Researcher: The target is a bacterial DUF523 domain-containing protein. What is the site like?

Modeller: It is mostly helical, with hydrophobic side chains set among charged and polar ones. Every structure and binding outcome here is a prediction, and nothing is measured.

Researcher: The target sequence is: MKKFLLSTCLAGENVRYDGGNNKIENAAFQRLVDAGLAVTACPEVDAGLSAPRRPCEIKGEGGGCAVLEGRAEVYGDDGQHLTEPFVKGAHMTLAKARENGCAAALLKHRSPSCGSTLIYDGTFSGVKIIGKGVTAALLAANGIRLFSEETLEEFLKYMEE

The starting binder, a nanobody, is: EVQLQASGGGLVQAGGSLRLSCAASGRTSSAAIMAWFRQAPGKEREFVTAIQAYTGETSYTDSVKGRFTISRDNAKNTVYLEMNSLKPEDTAVYYCATGRPYLTVDSYGEDDYDYWGQGTQVTVSS

The two are predicted to dock like this:
């Protein structure tokens, strides 16, 4: 049985920036979790950020990849510089995935850590751009296949193969 | 951009010990993997050891396992290489390096590393 990485908020833990969660309410998915196949991570909380906390966006071109390469930065909406904890959390999450043999990750969409296809543009105005969050970019660069709650059916098919 | 400053080399008798340091400055968020390479006279530069700055994970080439220990002081952004039970074949210029975010501690190729310190000479006499 293959294990997968799961954003902790999708498991129902209150680790969102606003203190909530994003629990997935799907019976087939819940069977995978109940079977012990999910390895949970919240890169931001795991790196020491609180829940609740200020919302964060990546500023600079290139999304999470640019952050990892030092060309972009992560800020809160209050101007706090948060690049270091985001990068720390990404590496902690990759290590957890490697330790547990995870070849796939089911990540929270649009997150500055976990967004797999879309992120916010750094203006705190609701504008979305194509890109990956910091953790998502690192996982993908290391060959981990990315899914989100918006591609849950594709993920479930992947797990049956 | 990351700058790396290596130091601590010297002359030592076989069986002796040395401690190398590599201090990182600049955009240290891109320095997730810190590695030591070495180049003996007339040979290609080869991987010695690496440490993951955030998790503490390490790896070592077989010839140094049990004799060398890599560690990191996160507060100083400095990586150390404790070299014990040194042998004449450990004689080399030692380089610290870091690179792209894709690296793991098992990234053994020098082409994976973008930023290099100046070398520090280690000479082990018999």
């Amino acid at each position: 049985m293959k294990k997968f990485l799961l954003s902790t908020c999708l498991a129902g833990e209150n680790v969102r920036y606003d203190g909530g969660n994003n629990k997935i309410e799907n019976a087939a998915f819940q069977r995978l979790v109940d079977a012990g196949l999910a390895v949970t991570a919240c890169p931001e909380v795991d790196a020491g950020l609180s829940a609740p906390r200020r919302p964060c966006e990546i500023k600079g071109e290139g999304g999470g990849c640019a952050v990892l390469e030092g060309r972009a930065e992560v800020y809160g909406d209050d101007g706090q510089h948060l690049t270091e904890p985001f990068v720390k959390g990404a590496h902690m999450t990759l290590a957890k995935a490697r330790e547990n043999g995870c070849a796939a990750a089911l990540l929270k969409h649009r997150s500055p850590s976990c967004g797999s296809t879309l992120i916010y543009d750094g203006t705190f105005s609701g504008v979305k751009i194509i890109g990956k969050g910091v953790t998502a970019a690192l996982l993908a660069a290391n060959g981990i296949r990315l899914f989100s709650e918006e591609t849950l059916e594709e993920f479930l098919k992947y797990m049956e193969e | 951009e990351v700058q790396l400053q290596a130091s601590g080399g010297g002359l030592v008798q076989a069986g002796g010990s040395l401690r190398l340091s590599c201090a990182a400055s600049g955009r240290t968020s891109s320095a997730a993997i810190m590695a030591w390479f070495r180049q003996a006279p007339g040979k290609e530069r080869e991987f010695v050891t690496a440490i993951q700055a955030y998790t503490g994970e390490t790896s070592y080439t077989d010839s140094v396992k049990g004799r060398f220990t890599i560690s990191r002081d996160n507060a100083k952004n400095t990586v150390y290489l404790e070299m014990n039970s040194l042998k004449p074949e450990d004689t080399a210029v030692y380089y610290c390096a870091t690179g792209r975010p894709y690296l793991t501690v098992d990234s053994y190729g020098e082409d994976d590393y973008d930023y290099w310190g100046q070398g520090t000479q280690v000479t082990v006499s018999s």

Modeller: Numbering runs sequentially along each chain, not by an antibody scheme. The binder's loops CDR1, CDR2 and CDR3 make the contacts. This starting sequence is the working design, against which edits are compared until something replaces it.

Researcher: What does Ser29Ala/Tyr54Ile do, in CDR1 and CDR2?

Modeller: It is expected to hurt badly, and the model cannot place the binder reliably. Ser29 only grazes the target, but Tyr54 lies against target Val87, Lys88 and His91. Losing that broad ring may be the larger cost, though the edits aren't separated.

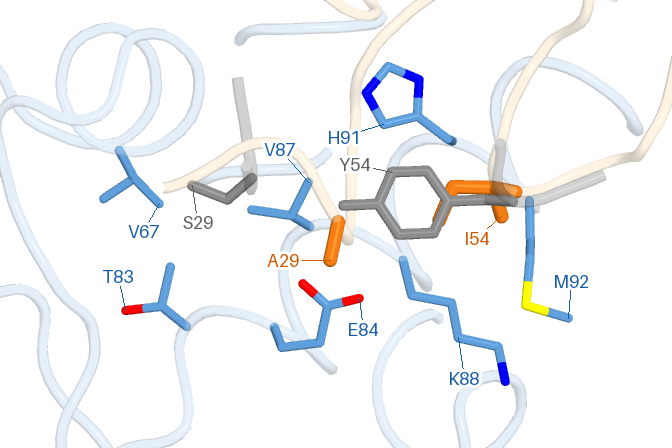
Ser29Ala/Tyr54Ile is laid onto the earlier pose near target Val87, Lys88 and His91, with old side chains gray, new ones orange and target residues blue. Only one of the repeated predictions is pictured each time, with dashes for its possible hydrogen bonds; some don't hold up in repeat predictions, and the text doesn't count them.

Researcher: And Arg27Glu/Gln52Ile/Thr104Asp, one edit in each loop?

Modeller: This design is far less likely to bind, by the model, with no dependable pose. Arg27 has only a glancing contact, Gln52 hydrogen-bonds to target His91, and Thr104 rests on target Arg98. Isoleucine's side chain cannot make that hydrogen bond, which is one possible cause.

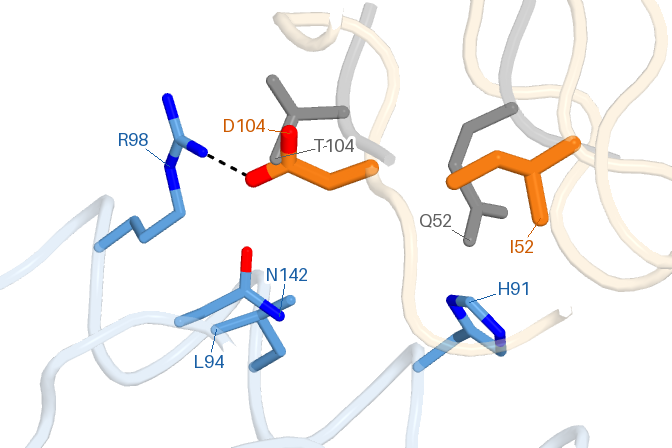
Gln52Ile and Thr104Asp are shown with target His91 and Arg98.

Researcher: How about Ala31Ser/Ala53Trp/Tyr102Phe, again across all three loops?

Modeller: These are expected to help, and they enter the working design. Tyr102 touches target Ala141, whereas Phe102 also reaches Cys65, Leu68 and Glu69. Dropping the hydroxyl may let the ring settle into this largely hydrophobic patch. Binder Ser29 also comes to rest on target Val87. Positions 31 and 53 make no lasting contact, but could still contribute.

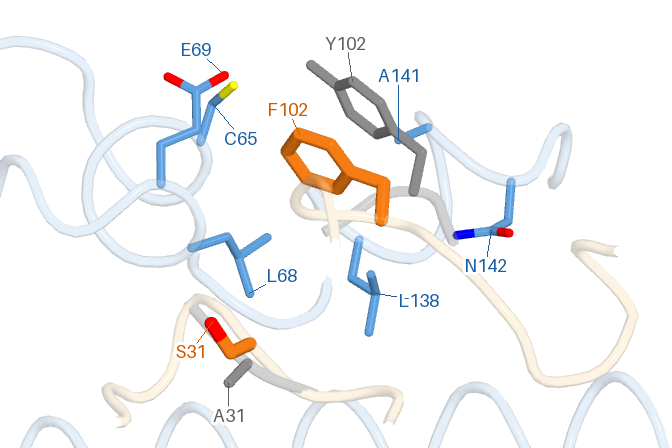
Tyr102Phe and Ala31Ser are shown with target Cys65, Leu68, Glu69 and Ala141.

Researcher: What about Ala32Ser/Asp114Asn, in CDR1 and CDR3?

Modeller: The model makes this design more likely to bind, so both edits stay. Ser32 keeps alanine's contact with target His91 and adds a hydrogen bond, a plausible gain. Position 114 stays clear of the target, though removing its charge might also matter.

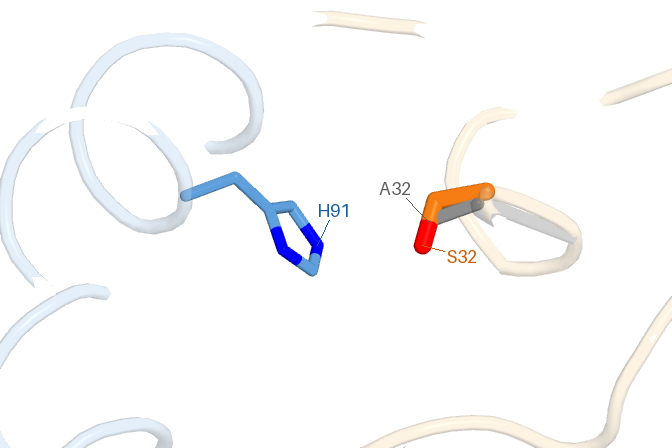
Ala32Ser is shown beside target His91.

Researcher: And Ser29Val/Tyr108Val, in the same two loops?

Modeller: The pair is expected to help and is carried forward. Ser29 touches target Val87, while Val29 covers Thr83 and Glu84 too. A compact, branched hydrophobic group seems to suit this helix surface. Neither residue at 108 holds a contact, so its share is unknown.

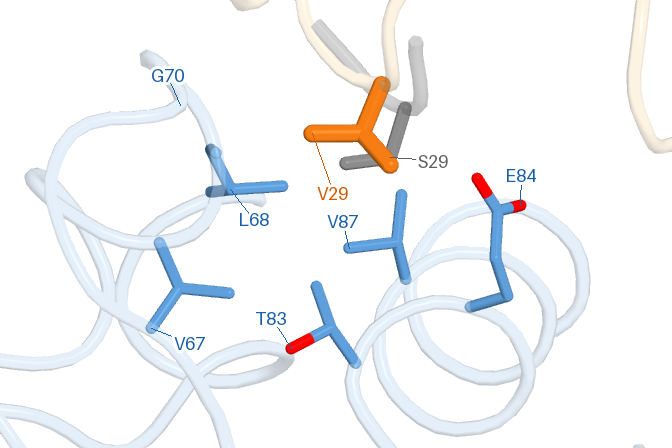
Ser29Val is shown with target Thr83, Glu84 and Val87.

Researcher: What happens with Trp53Ala/Glu57Asp in CDR2?

Modeller: Binding becomes much less likely, by the model, and no clear pose emerges. Glu57 forms a salt bridge with target Arg98, and aspartate, one carbon shorter, may not reach. Trp53 has no stable target contact, but could be supporting the loop.

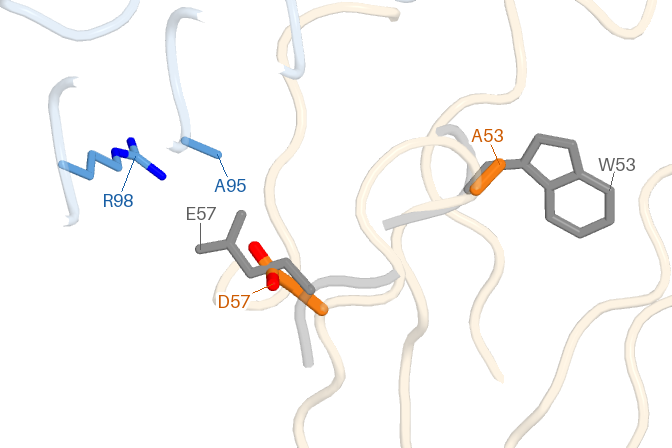
Trp53Ala/Glu57Asp is shown with target Ala95 and Arg98.

Researcher: And Ile33Leu alone, in CDR1?

Modeller: It is expected to help, and joins the working design. The contacts don't explain why: neither side chain steadily touches the target, and binder Ser32 even stops packing against target His91.

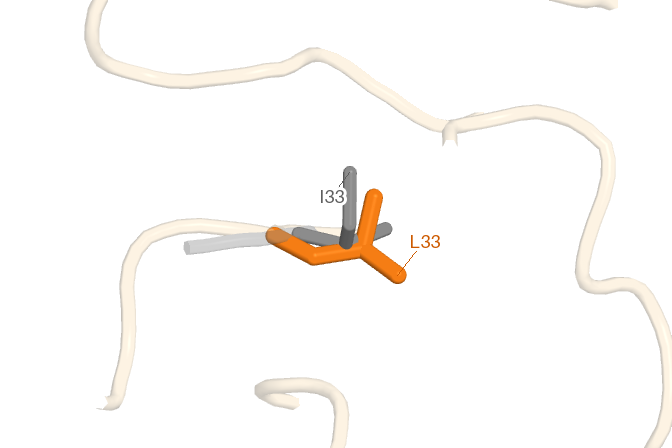
Ile33Leu is shown, with no target residue near enough to draw.

Researcher: What does Thr104Val do in CDR3?

Modeller: It is expected to make little difference, so threonine stays. By now Thr104 both touches and hydrogen-bonds to target Arg98. Valine has a similar shape and keeps only the packing, which suggests the hydrogen bond is dispensable.

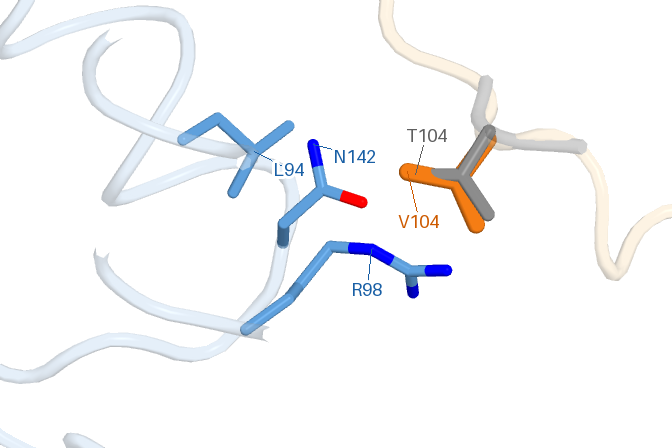
Thr104Val is shown with target Leu94, Arg98 and Asn142.

Researcher: How does Val29Ile/Phe102Met/Asp106Lys fare, in CDR1 and CDR3?

Modeller: It is far less likely to bind, by the model, and the pose shifts. Ile29 merely brushes target Glu84. Phe102 now spans target Cys65, Leu68, Glu69, Leu138 and Ala141, but Met102 keeps only Leu68. Asp106 has a salt bridge to target Arg98, which lysine loses and would probably repel. Binder Tyr54 also loses a hydrogen bond it has acquired to target Glu84. New contacts elsewhere apparently don't compensate.

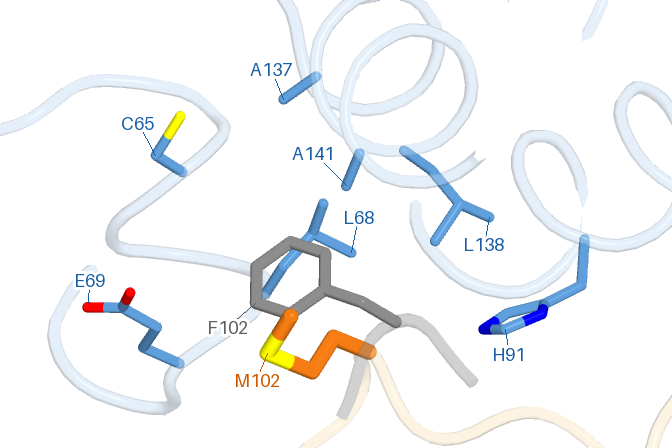
Phe102Met is shown with target Cys65, Leu68, Glu69, Leu138 and Ala141.

Researcher: And Val29Leu/Tyr54Arg, in CDR1 and CDR2?

Modeller: Expect these to hurt severely, as the model finds no convincing placement. Val29 and Tyr54 both cover target Glu84 and Val87. Leucine may fit that space poorly, while arginine replaces a flat ring with a flexible positive side chain near target Lys88. Either could be responsible.

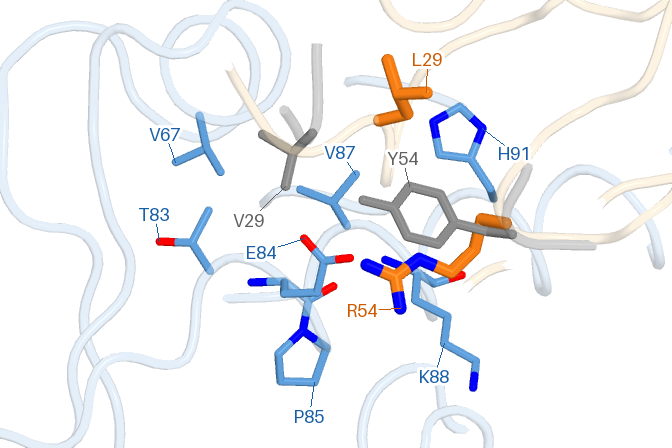
Val29Leu/Tyr54Arg is laid onto the earlier pose near target Glu84, Val87, Lys88 and His91.

Researcher: What about Glu57Arg/Phe102Glu, in CDR2 and CDR3?

Modeller: By the model, that design is much less likely to bind. Arg57 trades the salt bridge with target Arg98 for one with Glu99, and touches Ala95. Glu102 keeps the backbone hydrogen bond that Phe102 makes to target Asn142, but packs only against Ala141. A carboxylate is probably a poor match for that hydrophobic patch.

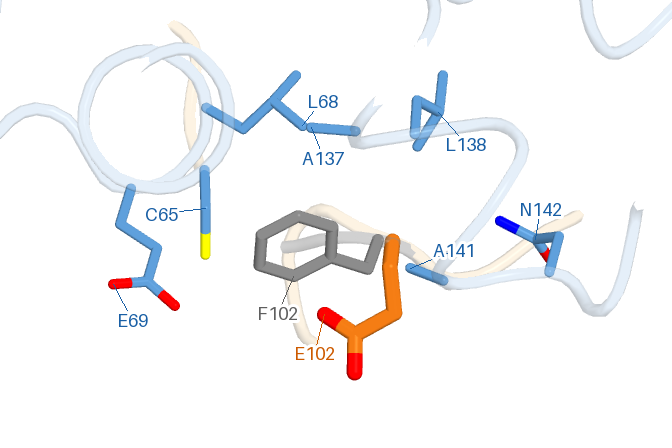
Phe102Glu is shown with target Leu68, Leu138, Ala141 and Asn142.

Researcher: And Gln52Gly/Tyr54Met/Thr104Arg, in the same loops?

Modeller: They are expected to hurt greatly, leaving the pose undefined. Glycine removes Gln52's hydrogen bond to target His91, methionine lacks Tyr54's ring and hydroxyl, and Arg104 would put a positive charge beside target Arg98. Their effects can't be told apart.

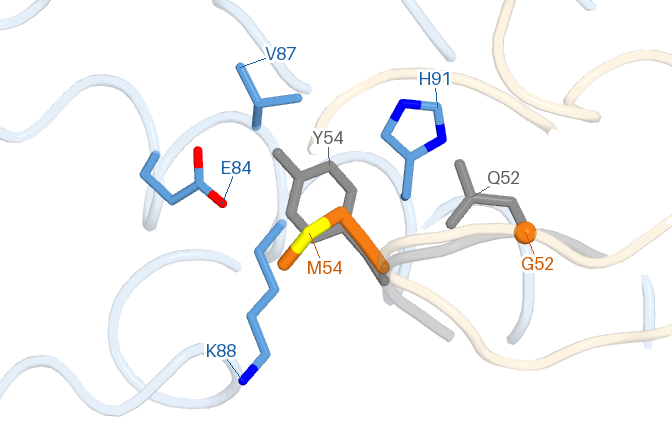
Gln52Gly and Tyr54Met are laid onto the earlier pose near target Glu84, Val87, Lys88 and His91.

Researcher: What does Thr55Val do in CDR2?

Modeller: The design is about as likely to bind as before, by the model, so Thr55 remains. Threonine sits against target His91 and Met92, and valine adds Ala95. Shape seems to count here more than the hydroxyl.

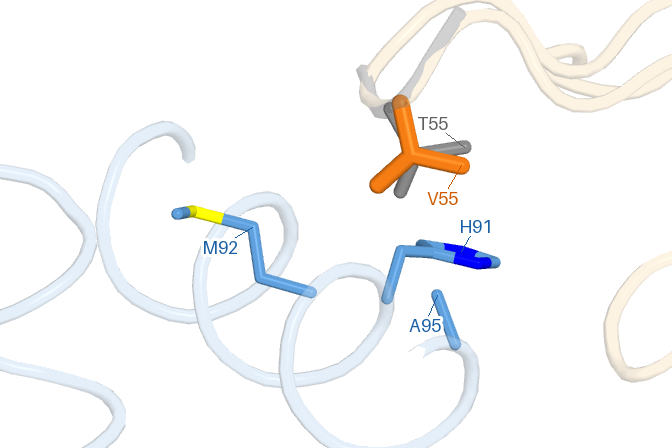
Thr55Val is shown with target His91, Met92 and Ala95.

Researcher: And Thr104Glu in CDR3?

Modeller: That edit is expected to hurt. Where threonine touches only target Arg98, glutamate forms a salt bridge with it, hydrogen-bonds to His91 and contacts Leu94. More contacts need not mean a better design. Perhaps partly burying a charge, with binder Glu57 and Asp106 already serving that arginine, costs more than it returns.

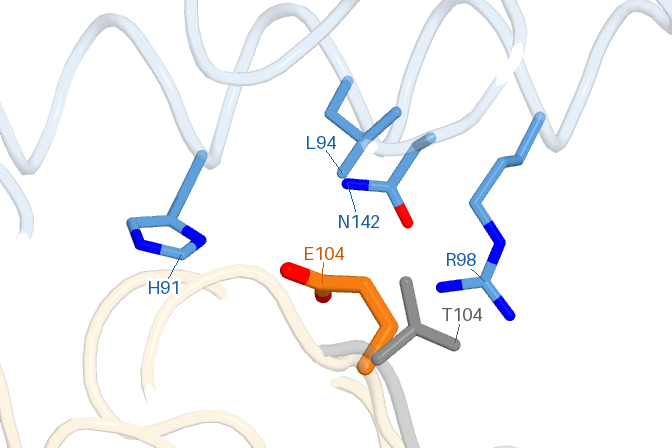
Thr104Glu is shown with target His91, Leu94 and Arg98.

Researcher: How about Ser30Trp in CDR1?

Modeller: It leaves the binder far less likely to bind, by the model. Both residues touch target Glu69, so the large ring finds no new partner, and binder Val29 loses its contact with target Glu84. The bulk may disturb the loop's fit.

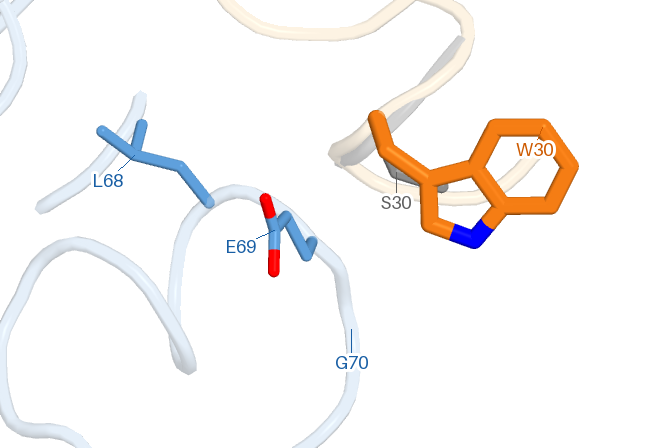
Ser30Trp is shown with target Leu68, Glu69 and Gly70.

Researcher: And Thr55Val/Pro101His/Val105Asp, in CDR2 and CDR3?

Modeller: Together they are expected to hurt a great deal. Val55 still touches target His91 and Met92 and is neutral alone, which points toward the CDR3 edits. His101 loses proline's contact with target Glu69, and Asp105 loses valine's light touch on Arg98. The binder's Tyr54 hydrogen bond and Glu57 salt bridge also disappear, perhaps because a reshaped CDR3 unsettles the interface.

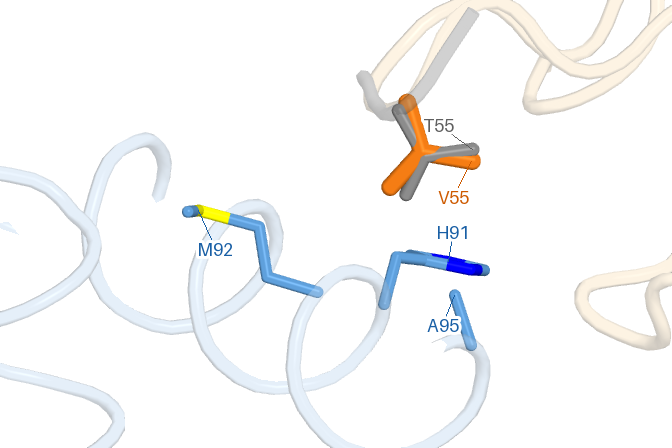
Thr55Val is shown beside target His91, Met92 and Ala95.

Researcher: What of Glu57Gly/Phe102Gly/Thr104Arg, in the same loops?

Modeller: The model rates binding as much less likely and gives no trustworthy pose. The glycines remove Glu57's salt bridge and Phe102's hydrophobic packing, while Arg104 would face target Arg98. Any of these could be costly.

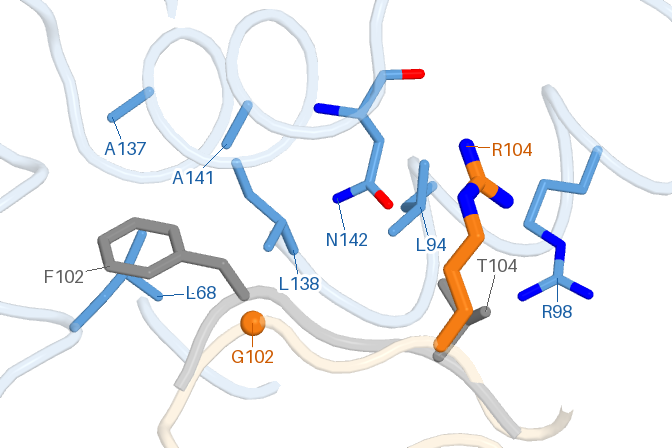
Phe102Gly and Thr104Arg are laid onto the earlier pose near target Leu68, Arg98, Leu138 and Ala141.

Researcher: Which design comes out best overall?

Modeller: The one carrying Ser29Val/Ala31Ser/Ala32Ser/Ile33Leu/Ala53Trp/Tyr102Phe/Tyr108Val/Asp114Asn. By the model, it is far more likely to bind than the start, and its interface is confidently predicted.

Its sequence is: EVQLQASGGGLVQAGGSLRLSCAASGRTVSSSLMAWFRQAPGKEREFVTAIQWYTGETSYTDSVKGRFTISRDNAKNTVYLEMNSLKPEDTAVYYCATGRPFLTVDSVGEDDYNYWGQGTQVTVSS

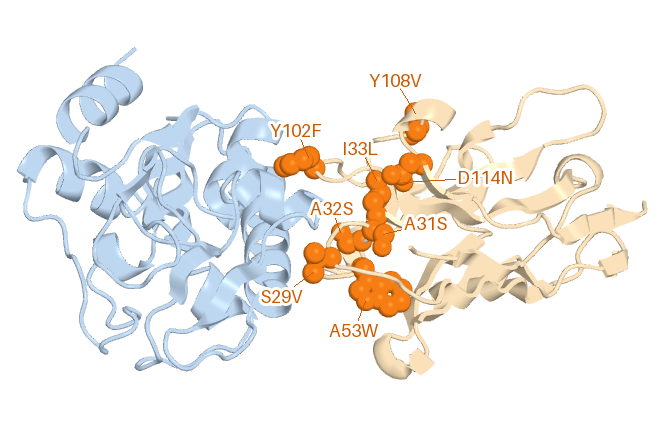
The whole final complex is shown, with the target pale blue, the binder pale orange and side chains that differ from the start as orange spheres.

Researcher: So what does this target want from a binder?

Modeller: The predictions favor phenylalanine at binder position 102, against the patch around target Leu68, Leu138 and Ala141. Along the helix from target Thr83 to His91, they favor compact Val29, aromatic Tyr54 and hydrogen-bonding Gln52, with Arg27 forming a salt bridge to target Glu84. Target Arg98 pairs with the binder's acidic Glu57 and Asp106, and target Glu69 with Ser30 and Pro101. Most of these preferences come from combined edits, so they are tentative.

Single edits are clearer. Binder positions 55 and 104 accept threonine or valine, and leucine is favored at 33 without touching the target. The predictions argue against tryptophan at 30 and glutamate at 104, and less directly against losing the rings at 54 and 102 or placing positive charges near target Arg98.